# Design review: a minibinder against a bacterial thymidine kinase

The target is thymidine kinase from Helicobacter pullorum, an enzyme that phosphorylates thymidine; the chain used here may be one domain of it.

Target sequence: MINLIIGSMKSGKSARLLETAYKLKSSLSKKEQDKVIFIRPSCDTRNFITRKVIDFNHKEILYGNEYTDLKDFDYIFIDEVQFFKKKYIQSLIANRKKKAGIFCAGLNADIKNKVWGNIATLIPFVSSIELLKANCDICGAKESAIYNIGDGKIGDNYKVVCPRCKIELN

The binder is a 79-residue minibinder, and it began from this sequence.

Starting design: QYFSLEKIDFDNAEEMLAFFPFFLQVIVYILNDDDDDGFGDKERRKRVIKLILKIFRFFRDNYYKFIYRDRERERKKKQ

The site on the target combined several surfaces. An exposed strand edge, S128 to L131, lay beside K133 and I146. Next to it was a nonpolar pocket formed by I6, V115, I119 and I123, with N108 and N113 at its rim. Further along came the P124 and F125 corner, then a helix carrying K86, Q90, A94 and R96. The starting binder laid its first loop along the strand edge, its first helix over the pocket, and an acidic loop and second helix near K86 and F125.

Nothing here was tested at the bench: structures and binding effects alike are a model's predictions.

## The middle of helix 1

The first mutant carried one edit, Q to R at position 25. On the binder's first helix, Q25 hydrogen-bonded through its side chain to the backbone of the target's N113 and V115, and rested against K114 and V115. Predicted affinity showed a loss, so Q25 stayed. The modelled arginine kept the bond to N113 but not the one to V115, and its contact with K114 was gone. A likely reason is that a positive side chain sits poorly beside the target's K114.

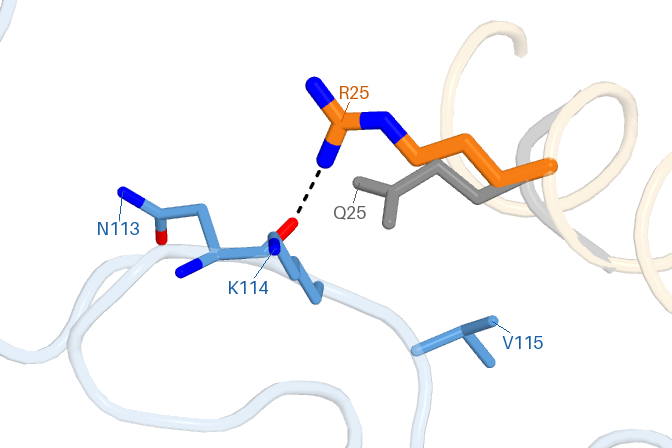
Q to R at position 25, with the old side chain in gray, the new one in orange and the target's N113, K114 and V115 in blue. The close-ups each come from a single predicted structure, whose polar contacts are dashed; the text counts only contacts that most of the models share.

The next mutant paired F to E at position 19 with F to V at position 39. F19, also on the first helix, lay against the target's L131, K133 and I146; F39, in the loop between helices, had no lasting contact. With both edits, this binder was predicted to grip the target worse, and neither was kept. The model could not place either new side chain with confidence. Glutamate could in principle answer K133, but its charge probably suits L131 and I146 poorly. The pair was not separated, so the loss cannot be pinned on one edit.

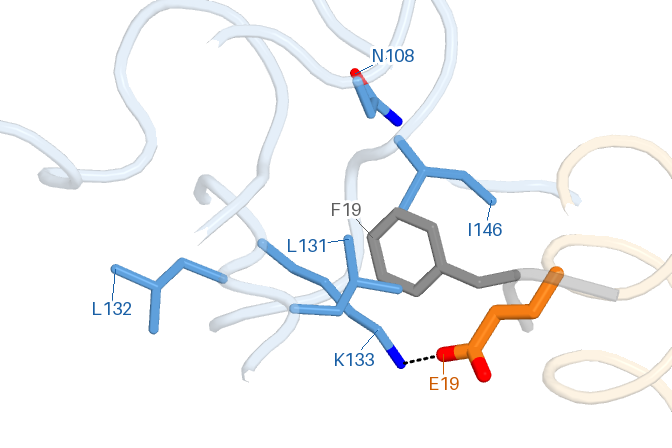
F to E at position 19, near the target's L131, K133 and I146.

## The first loop and the start of helix 1

Here F became I at position 3 and S became T at position 4. F3 paired backbone to backbone with the target's I129 and also covered it with its side chain; S4 only grazed S127 and S128. Scoring placed the double mutant level with the best design so far in predicted binding, and the design was left unchanged. I3 kept the backbone pairing while its side chain moved to L131, and T4 made only glancing contact. Probably one nonpolar side chain replaced another at little cost.

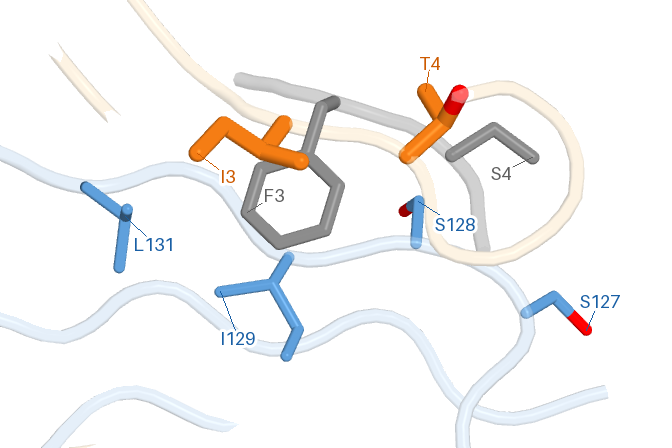
F to I at position 3 and S to T at position 4, beside the target's S127, S128, I129 and L131.

A single edit followed, E to L at position 14, near the start of the first helix. E14 had no steady contact with the target. Predicted binding by this mutant surpassed that of the best design so far, and L14 was carried forward. The leucine settled against the target's P163, R164 and I167, while S4 gained backbone pairing with S127 and I129. The likely reason is that a nonpolar side chain found nonpolar neighbours in P163 and I167, where a charged one had found no partner.

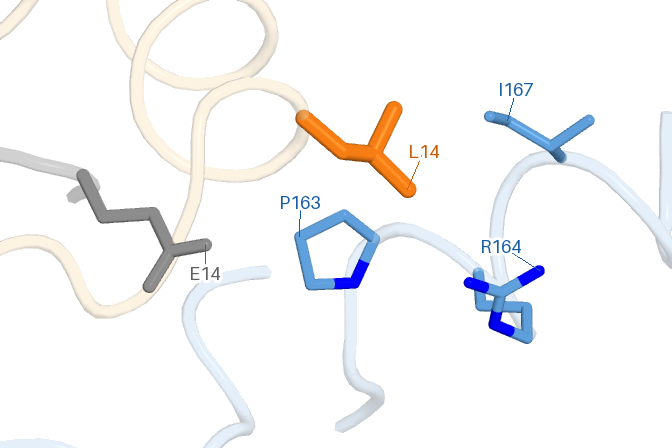
E to L at position 14, with the old binder laid onto the new pose and the target's P163, R164 and I167 shown.

## The pocket under helix 1 and the P124 corner

Two edits on the first helix came next: F to I at position 22 and Q to D at position 25. F22 filled the pocket, touching the target's I6, N108, V115, I119 and I123, and Q25 held the backbone of N113 and V115. The modelled consequence for complex formation was a large loss, and both edits were dropped. The whole pose shifted; I22 reached only I6 and L131, and D25 kept just a contact with V115. The smaller side chain probably left the pocket underfilled, though the share owed to D25 is unknown.

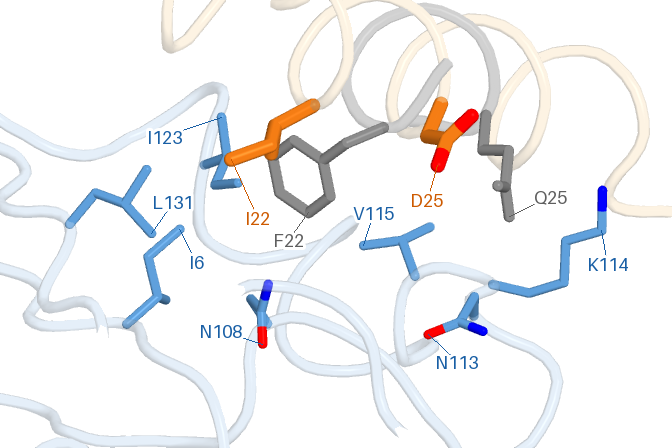
F to I at position 22 and Q to D at position 25, around the target's I6, N108, N113, V115 and I123.

The next mutant joined F to L at position 3 with R to A at position 47. F3 now lay against the target's I123, V126 and I129, and R47, on the second helix, against P124 and F125. This was a probable improvement on the target, and both edits were carried forward. L3 covered V126, S128 and I129; A47 touched only P124. Losing a charge beside the nonpolar P124 and F125 may have helped, but the two edits were never tried apart.

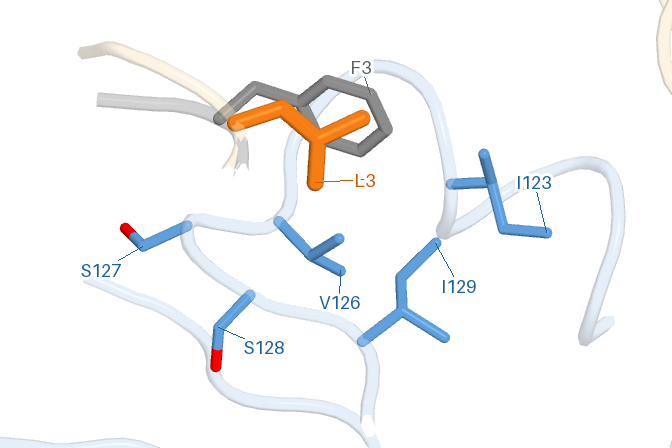
F to L at position 3, near the target's I123, V126, S128 and I129.

Then F became L at position 22 and I became F at position 30. F22 still filled its pocket, and I30, a little further along the helix, touched the target's P124. Predicted affinity fell heavily, a large loss, so both original residues stayed. L22 kept N108 and V115 but no longer reached I6, I119 or I123. F30 gained contacts with A120 and T121, yet a salt bridge from the binder's D35 to K86 disappeared. The smaller side chain in the pocket is a plausible cause, not an isolated one.

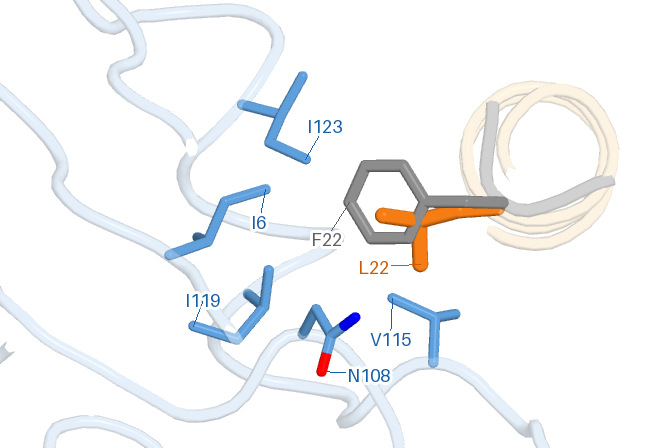
F to L at position 22, with the target's I6, N108, V115, I119 and I123.

## The acidic positions and the loop between helices

This mutant combined D to L at position 11 with Q to R at position 25. D11, just ahead of the first helix, formed a salt bridge with the target's K133; Q25 held N113 and V115 as before. With these edits, the binder was predicted to grip the target far worse, and neither was kept. Neither new side chain had a reliable position in the model. Leucine cannot pair with K133's charge, which probably contributed, and arginine had already been unfavorable alone at position 25.

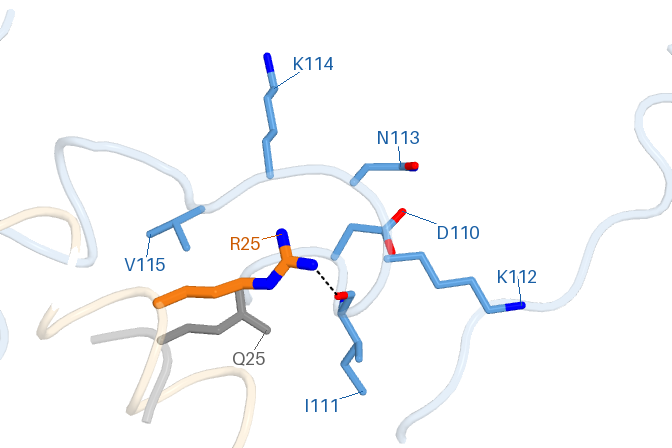
Q to R at position 25, near the target's N113, K114 and V115.

Three edits came together next: G to E at position 38, F to I at position 39 and V to T at position 48. None of the three old residues had a steady contact with the target. Scoring placed this mutant above the best design so far in predicted binding, and all three edits were carried forward. E38 now touched A94, and I39 nestled among Q90, I93, A94 and F125, while the neighbouring D37 hydrogen-bonded to Q90. T48 still touched nothing. The nonpolar contacts of I39 are the likeliest source of the gain, though no edit was tested alone.

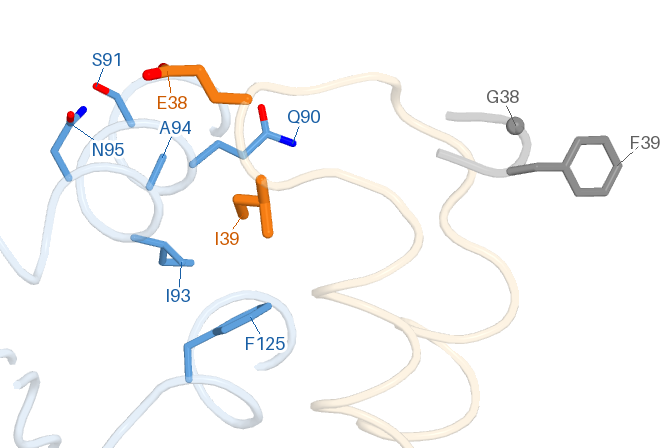
G to E at position 38 and F to I at position 39, with the old binder laid onto the new pose and the target's Q90, I93, A94 and F125 shown.

## The strand edge and K133

Here Y became S at position 2 and S became D at position 4. Y2 barely met the target's S127, whereas S4 paired through its backbone with S127 and I129 and lay on S128. Predicted binding trailed that of the best design so far, and both edits were discarded. Yet the listed contacts were identical before and after, so they do not explain the result.

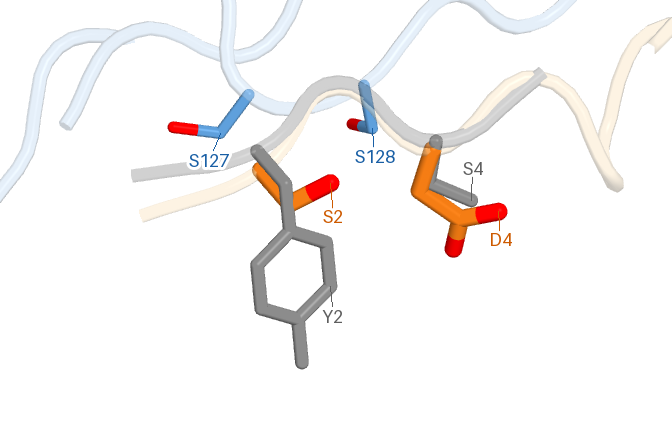
Y to S at position 2 and S to D at position 4, beside the target's S127 and S128.

The following mutant changed D to E at position 9, E to S at position 15 and E to Y at position 43. D9 hydrogen-bonded through its backbone to the target's K133, E15 formed a salt bridge with K133, and E43, on the second helix, did the same with R96 while lying on F125. For complex formation, the predicted consequence was a large loss, and nothing was kept. E9 preserved its bond, S15 only brushed P163, and Y43 replaced the salt bridge with a hydrogen bond to R96. Two salt bridges lost at once probably mattered, in unknown proportion.

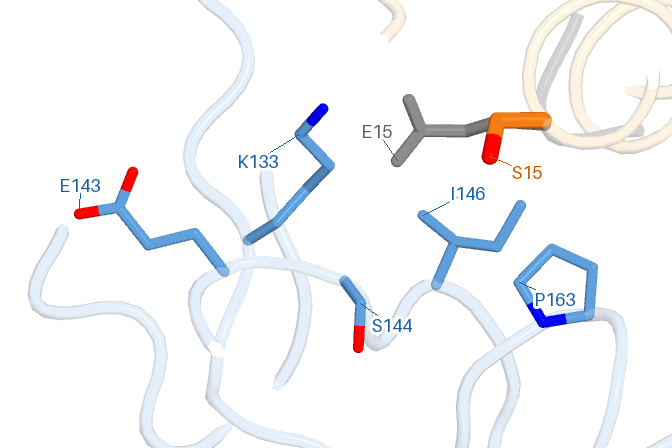
E to S at position 15, near the target's K133, I146 and P163.

S to D at position 4 returned, now with D to L at position 36. S4 had its backbone pairing along the strand edge; D36, in the acidic loop, had no steady contact. The pair was a probable impairment on the target, and a large one, so it was not kept. D4 held every contact of S4, and L36 touched nothing, but the binder's Y29 lost a hydrogen bond to K86 and I39 lost A94. Removing an acid from a loop that faces K86 may have contributed.

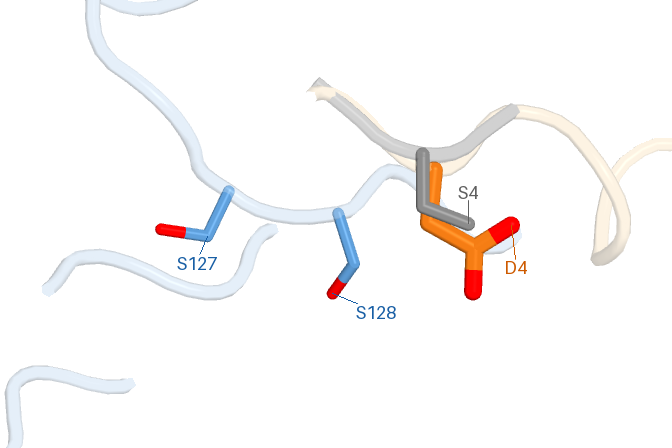
S to D at position 4, beside the target's S127 and S128.

Next, Y became T at position 2 and F became W at position 22. Y2 grazed S127, and F22 filled the pocket lined by I6, N108, V115, I119 and I123. Predicted affinity was at parity, and the best design so far stood. W22 kept every pocket contact and added a side-chain hydrogen bond to the backbone of N108. Another large aromatic evidently fitted in the model, but the extra bond brought no visible advantage.

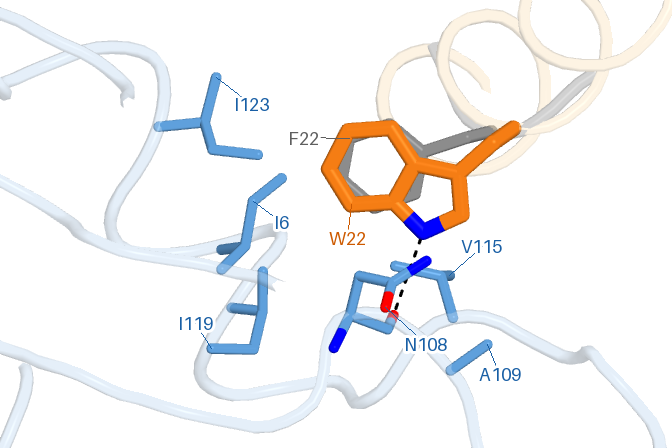
F to W at position 22, with the target's I6, N108, V115, I119 and I123.

A single edit then turned E to K at position 15, reversing the charge that had bridged to the target's K133. This mutant was predicted to grip the target far worse, and E15 remained. K15 had no steady contact, and L3 lost its hold on V126, S128 and I129. Two positive charges near each other would repel, which is the probable reason.

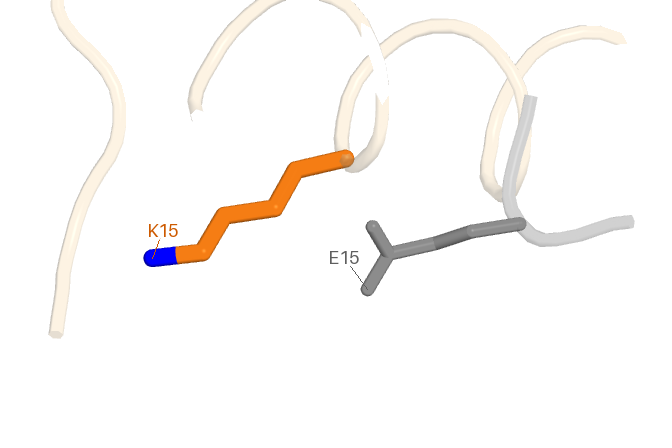
E to K at position 15, with the old binder laid onto the new pose and no target residue close enough to be drawn.

## Both helices and the strand edge together

This mutant carried D to W at position 11, I to L at position 39 and L to M at position 51. D11 bridged to K133, I39 sat among Q90, I93, A94 and F125, and L51, on the second helix, touched the target's I123 and P124. Scoring placed it far below the best design so far in predicted binding, and all three edits were dropped. The pose shifted: W11 and M51 had no steady contact, and L39 lost A94. Losing the acid opposite K133 is a likely contributor, but the edits cannot be separated.

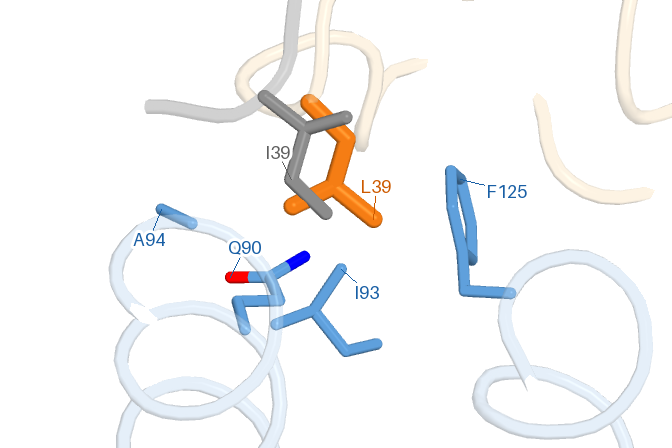
I to L at position 39, near the target's Q90, I93, A94 and F125.

The last mutant took S to E at position 4, I to L at position 8 and A to N at position 47. S4 paired with the strand edge, I8 covered I129 and L131, and A47 rested on P124 and F125. Predicted binding trailed that of the best design so far, and none was kept. L8 and N47 held their contacts, but E4 lost its backbone pairing with I129, and K7 lost its own with L131. The weakened strand pairing probably explains part of the loss; which edit caused it is unclear.

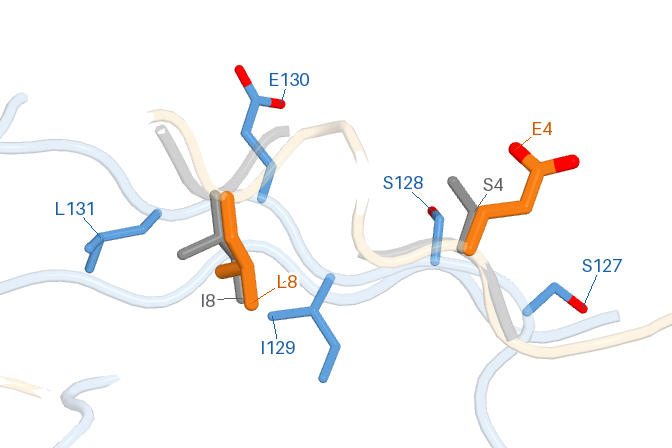
S to E at position 4 and I to L at position 8, along the target's S127, S128, I129 and L131.

The overall best was therefore the mutant that brought in E38, I39 and T48, on top of L14, L3 and A47. It was predicted to bind far better than the starting design.

Final design: QYLSLEKIDFDNALEMLAFFPFFLQVIVYILNDDDDDEIGDKERRKATIKLILKIFRFFRDNYYKFIYRDRERERKKKQ

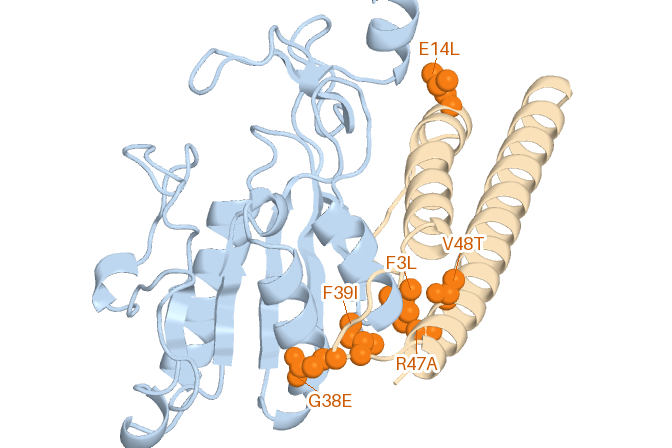
The whole final complex, with the target in pale blue, the binder in pale orange and the side chains that differ from the start as orange spheres.

## What this target wants from a binder

The clearest lessons come from edits made alone. The predictions favor a nonpolar side chain at position 14, against P163 and I167, and an acid at position 15, facing K133. They favor a neutral, polar glutamine at position 25, bonded to the backbone of N113 and V115, over a positive arginine.

Other lessons come from edits made in company and are less certain. The pocket at position 22 appears to want a large aromatic: tryptophan held level, while isoleucine and leucine appeared only in mutants that fell far behind. An acid at position 11 also looks valuable, since both replacements lost the bridge to K133 in poor mutants. At position 39, isoleucine fitted between Q90 and F125, and leucine offered no sign of an advantage. Leucine at position 3 and alanine at position 47 arrived together in a better design, so their separate worth is open.

Along the strand edge, backbone pairing carries much of the contact, and serine at position 4 is the safer choice; the acids tried there all sat in weaker mutants. The acidic loop facing K86 is best left acidic. Above all, the predictions advise against placing positive charge beside K133 or K114, and against shrinking the side chain that fills the central pocket.